Q: The target is a Burkholderia tail assembly chaperone E/41/14-like protein: MEGNENKPRKVQPPVISIELEDPIKVKSNGEEEVITELSLCEPTLDQIETFLKVATSKGPIKAVRALISEQSKVPEMGLGKIKAREYYRAQEYLMFFLSPQEEDDPEGNAAGSQ

The starting minibinder is: NEEDEELAEEIWREFLRVFRKAREEGNEENIREKFREFFEEVVKKFEKRGYKLDEADKKFLLRDLEFQLFIFLRFLN

Predicted structure:
């Protein structure tokens, strides 16, 4: 990473917590646990490889939901109960690590990542 | 539910079919037009199954399909 002369556009922290507006109830061992946040982290290389395999076979949306579920410990069915903003914030966070390491020069080549 | 998952998988398989063919034929310059057509076909598929998609539903769908295209172009070719 230091050998690359391109500056990163935005550095994401290795761990984040996304507060849920509507807590999710998860049953574990006969006890209900209330989830108030999604805890996410920088994916490992193994997690990225698994993401790409699932994305190929089941599609990118399924792959992202599976990765969020694995990291946050919230079952995929429970993720259907979060707000769209919360989901897209999680997706955006994880996408940083899947996206190219680009500098803040988006207009030079019309190759924009937008 | 299971019907939503089956539809999502069907849409993804059709996405792959359309965009892999476009790449093989060298039609990548028309990717944006093919994507717009694909989005319209997906909306029709939902409507044919009885779904009523309001403006917010279509924005959500478009955003998800754009994400699928980004991942496809970036990682799946």

A: All structures and binding effects here are computed by a model, not measured.

Q: How does the binder fare with Leu16 to Phe in helix 1, plus Phe67 to Gly and Phe75 to Trp in helix 3?

A: It is a far poorer predicted binder, so the starting design remains the reference. Phe67 lies against target Pro60, Ile61, Val64, Gln91 and Met95. Glycine removes that ring and may loosen the helix, but the candidate cannot be placed reliably, and the other replacements may contribute.

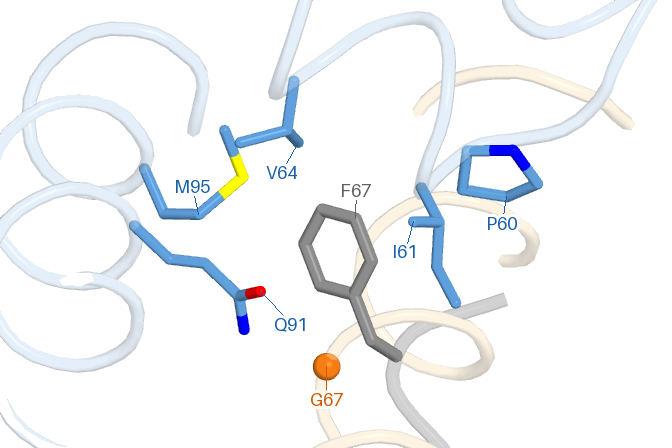
Phe67 to Gly, with the old side chain gray, the replacement orange, and target Pro60, Ile61, Val64, Gln91 and Met95 blue. These views use one predicted model apiece and draw its polar contacts as dashes; the text counts only contacts that most of the models share.

Q: What about Glu24 to Lys in helix 1 and Leu76 to Ile in the terminal loop?

A: This is a predicted gain and becomes the reference. Position 76 shifts from target Ala55 to Thr56, while neither residue at 24 makes steady contact. Isoleucine's branching may fit better, though the charge reversal could also matter.

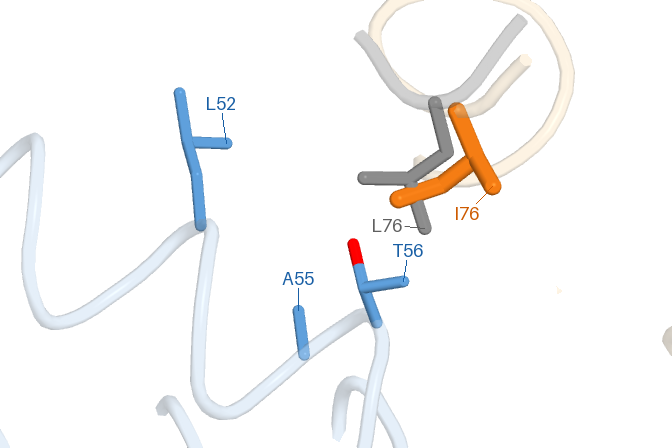
Leu76 to Ile beside target Leu52, Ala55 and Thr56.

Q: And Phe67 to His with Gln68 to Glu, both in helix 3?

A: The calculation strongly disfavors them, and no dependable pose emerges. Both original residues touch target Pro60. A polar ring and a new charge may be poorly suited to that largely nonpolar patch.

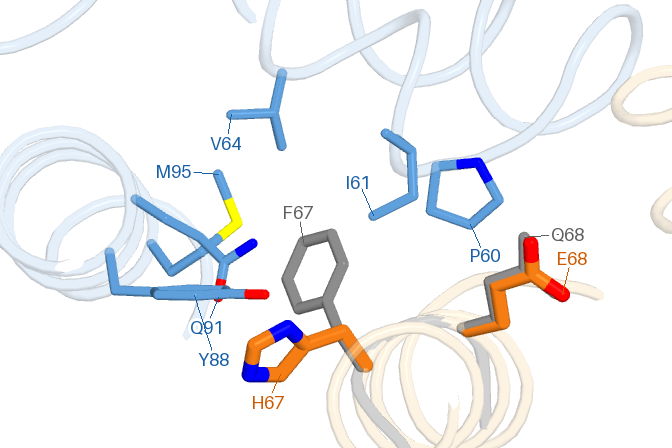
Phe67 to His and Gln68 to Glu, overlaid on the reference pose near target Pro60, Ile61, Val64 and Met95.

Q: What happens with Gln68 to Asp and Ile71 to Phe, in the same helix?

A: They are predicted to improve binding, and both carry forward. Asp68 keeps the contact with target Pro60. Ile71 reaches target Phe51 and Pro60, and the larger phenylalanine adds Leu52 and Ala55. Binder Glu9 also settles against target Lys58. Fuller hydrophobic coverage is a plausible reason, although neither replacement is tested alone.

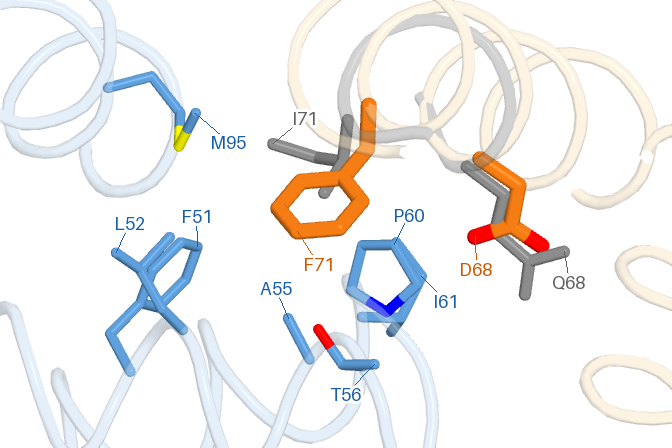
Ile71 to Phe and Gln68 to Asp among target Phe51, Leu52, Ala55 and Pro60.

Q: How about Asp64 to Gln and Arg74 to Lys, also in helix 3?

A: That candidate scores far below the reference. Gln64 still meets target Ile61 but lacks aspartate's hydrogen bond to Tyr88. Lys74 gives up arginine's hydrogen bond to target Ser99 and only grazes Glu102. Binder Trp12 also loses its bond to the backbone of target Ala55. These modest substitutions seem to disturb precise polar geometry.

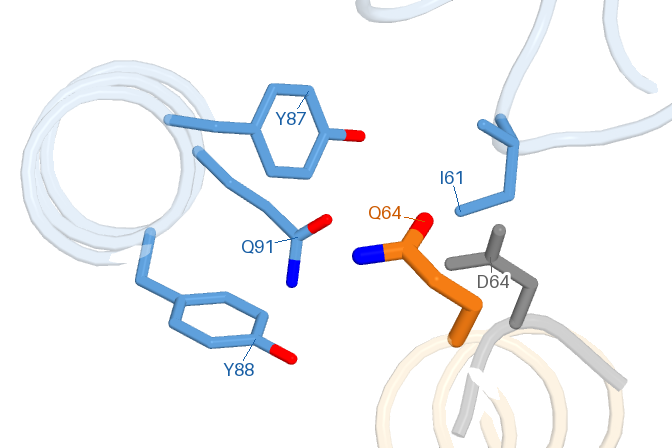
Asp64 to Gln near target Ile61, Tyr88 and Gln91.

Q: What do Glu9 to Ala, in helix 1, and Arg74 to Leu do?

A: They are predicted to impair binding. Ala9 no longer reaches target Lys58. Leucine's side chain cannot hydrogen bond, and it merely brushes target Ser99 and Pro100. Either loss could be responsible.

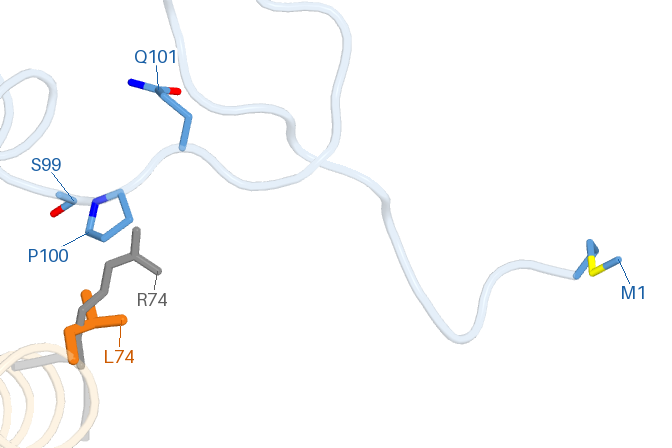
Arg74 to Leu beside target Ser99, Pro100 and Gln101.

Q: Suppose Asp64 to Arg comes with Phe71 to Met and Phe75 to Leu?

A: The predicted loss is large. Arg64 stays against target Ile61 without bonding to Tyr88. Met71 loses target Leu52 and Ala55, while Leu75 trades contact with target Leu52 and Ser99 for glancing touches on Met95, Leu98 and Pro100. Elsewhere, binder Ile76 gains target Ala55, and binder Glu9 leaves target Lys58. The two rings probably cover this surface better than their replacements.

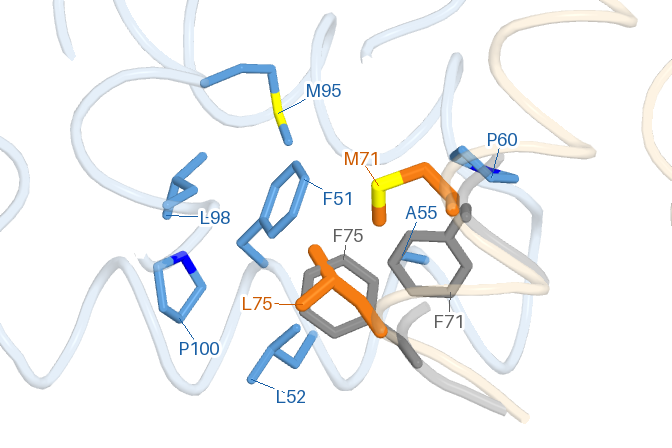
Phe71 to Met and Phe75 to Leu amid target Phe51, Leu52, Ala55 and Leu98.

Q: What of Leu16 to Pro, Phe71 to Trp and Arg74 to Lys?

A: This candidate is heavily disfavored by the calculation, and its placement is uncertain. Leu16 only skims target Thr56, but proline could distort helix 1. Tryptophan may be too bulky for Phe71's site, and lysine may again miss target Ser99.

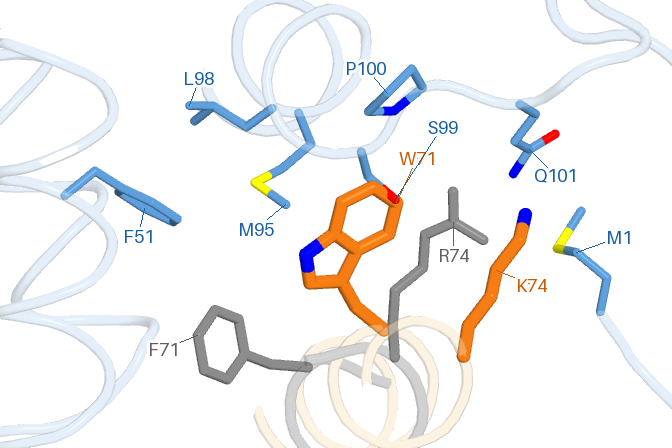
Phe71 to Trp and Arg74 to Lys, overlaid on the reference pose near target Phe51, Met95 and Ser99.

Q: And Trp12 to Tyr in helix 1, with Arg63 to Lys and Arg74 to Trp in helix 3?

A: Predicted binding is much poorer, with no trustworthy pose. In the reference, Trp12 hydrogen bonds to the target backbone at Ala55 and Thr56 and lies along Lys58, Gly59 and Pro60. Tyrosine may be unable to reproduce that arrangement, though the other replacements cloud the cause.

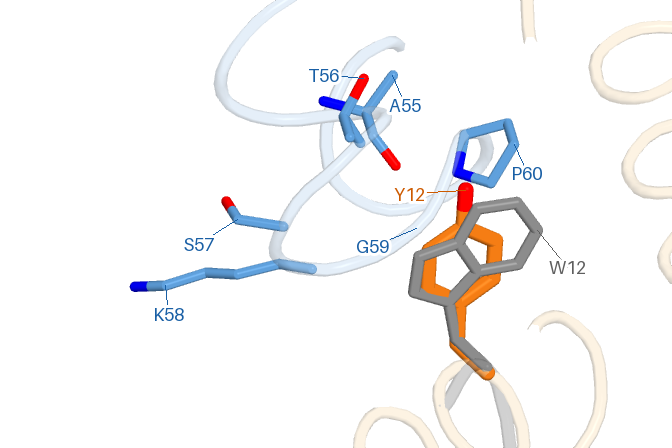
Trp12 to Tyr, overlaid on the reference pose beside target Ala55 through Pro60.

Q: How do Arg63 to Trp and Arg74 to Phe compare with the reference?

A: They score far below it. Trp63 rests against target Tyr88, as arginine does, but Phe74 loses the bond to target Ser99 and finds no steady partner. Aromatic bulk apparently does not make up for the two flexible, charged side chains.

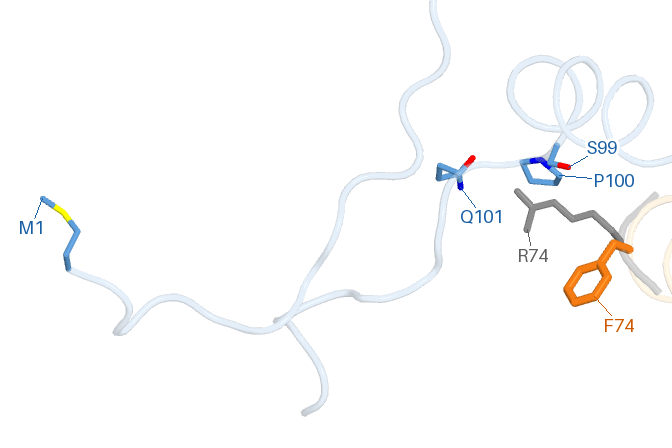
Arg74 to Phe near target Ser99, Pro100 and Gln101.

Q: What follows from Phe60 to Tyr, in helix 3, with Phe75 to Gln and Ile76 to Phe?

A: A large predicted loss follows. In the reference, Phe60 meets target Ala84 and Tyr88, Phe75 meets target Leu52 and Ser99, and Ile76 grazes target Thr56. Polar glutamine may be a poor partner for Leu52, but without a reliable pose that is conjecture.

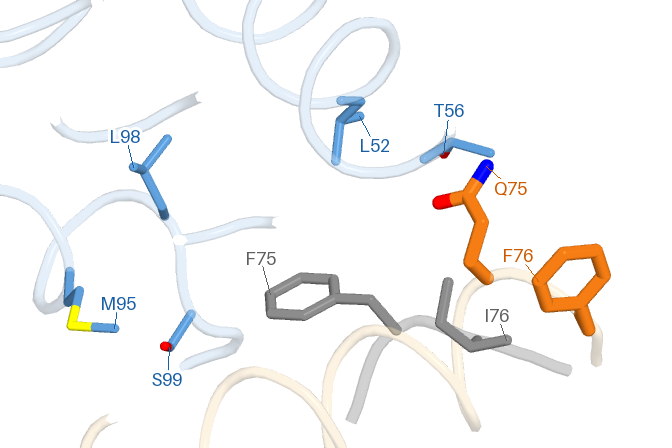
Phe75 to Gln and Ile76 to Phe around target Leu52, Thr56 and Ser99.

Q: What about Glu9 to Gln and Arg63 to Lys?

A: Predicted binding is essentially unchanged, and the reference stays. Gln9 only brushes target Lys58, while Lys63 maintains contact with target Tyr88. This suggests that the charge at 9 is dispensable and that another long, positive side chain can serve at 63.

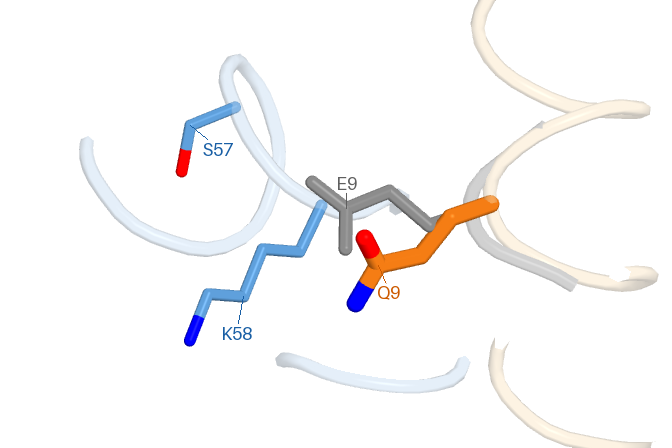
Glu9 to Gln beside target Ser57 and Lys58.

Q: And Phe67 to Val with Phe71 to Tyr?

A: The pair is predicted to impair binding severely. The smaller Val67 loses target Val64 and Gln91. Tyr71 hydrogen bonds to target Thr56 and the Leu52 backbone, but binder Trp12 loses its backbone bonds, and Glu9 leaves target Lys58. Binder Asp64 and Phe70 gain contacts too, yet the additions apparently cannot offset the losses.

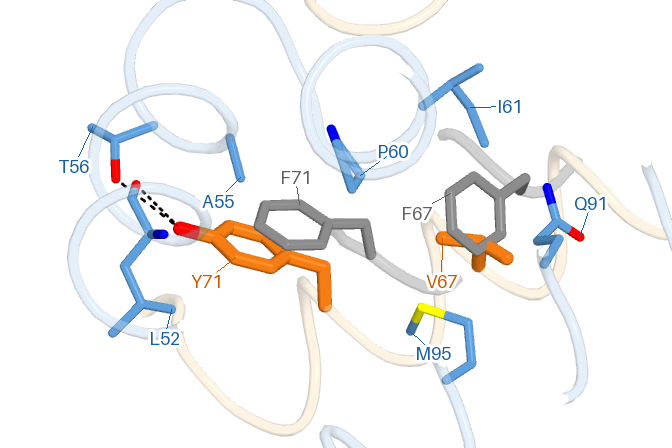
Phe71 to Tyr and Phe67 to Val among target Leu52, Thr56, Pro60 and Met95.

Q: How does Arg63 to Trp fare alongside Arg74 to Ala?

A: This candidate is a much poorer predicted binder. Trp63 retains target Tyr88, while Ala74 loses target Ser99 and scarcely reaches Pro100. Both Trp63 candidates also remove Arg74, so the two effects cannot be separated.

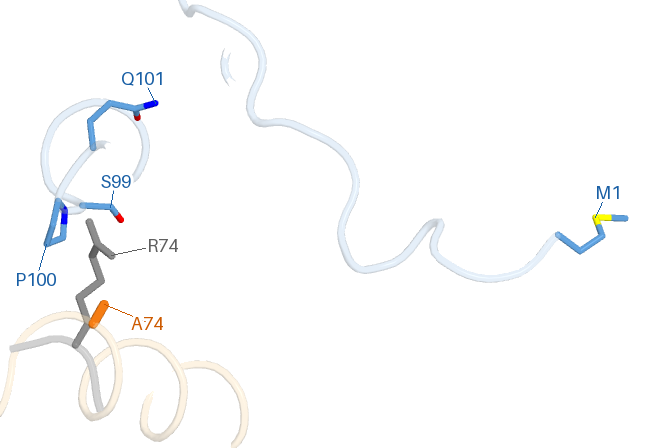
Arg74 to Ala near target Ser99, Pro100 and Gln101.

Q: What happens with Arg49 to Lys in helix 2, plus Phe60 to His and Phe70 to Trp in helix 3?

A: The calculation favors this candidate, making it the reference. Phe70 only grazes target Met95 and Ser99, whereas Trp70 sits against Met95. His60 keeps target Ala84 but loses Tyr88, and position 49 makes no steady contact either way. Binder Arg74 now rests against target Ser99. The broader ring on methionine may explain the gain, but no replacement is isolated.

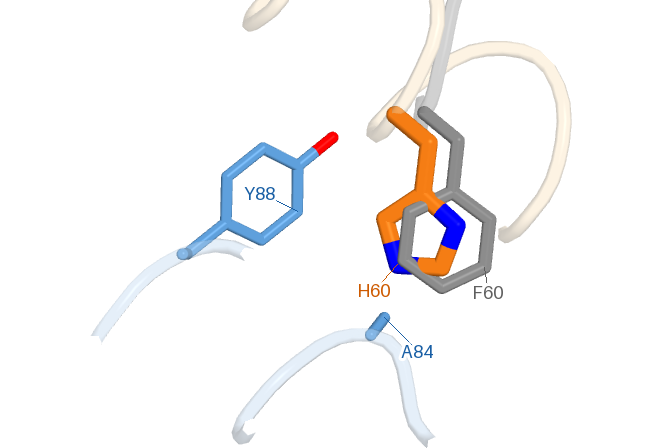
Phe60 to His beside target Ala84 and Tyr88.

Q: And Leu16 to Ser with Arg63 to Ile?

A: They score below the new reference. Ser16 loses a faint touch on target Thr56, and Ile63 still meets target Tyr88. The contacts explain little, though both new residues are generally weaker helix formers.

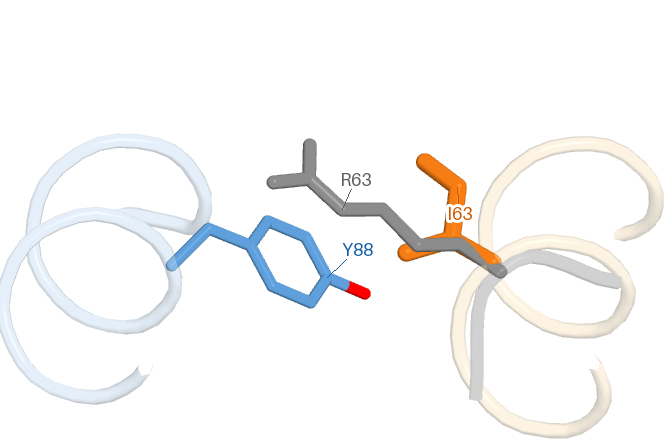
Arg63 to Ile beside target Tyr88.

Q: Which design comes out best overall?

A: It carries Glu24 to Lys, Arg49 to Lys, Phe60 to His, Gln68 to Asp, Phe70 to Trp, Ile71 to Phe and Leu76 to Ile. It is a far better predicted binder than the start, with a confidently modelled interface. Its sequence is: NEEDEELAEEIWREFLRVFRKARKEGNEENIREKFREFFEEVVKKFEKKGYKLDEADKKHLLRDLEFDLWFFLRFIN

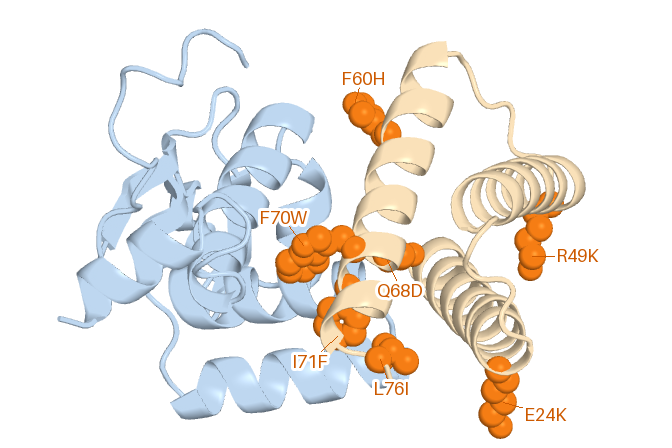
The final complex, with the target pale blue, the binder pale orange and side chains that differ from the start as orange spheres.

Q: What does this target want from a binder?

A: The predictions favor an aromatic face on the binder's helix 3. Phe67 covers target Pro60, Ile61, Val64 and Met95; Phe71 covers target Phe51, Leu52, Ala55 and Pro60; Phe75 meets target Leu52; and Trp70 meets target Met95. From helix 1, Trp12 offers both a broad ring and hydrogen bonding to the target backbone.

Around that core, they favor Asp64 bonding to target Tyr88, Arg74 reaching target Ser99, and arginine or lysine at 63. They disfavor candidates that shrink the core phenylalanines or make them polar, replace Trp12, Asp64 or Arg74, or put glycine or proline in a helix. Since every candidate combines replacements, each preference for a single position remains an inference.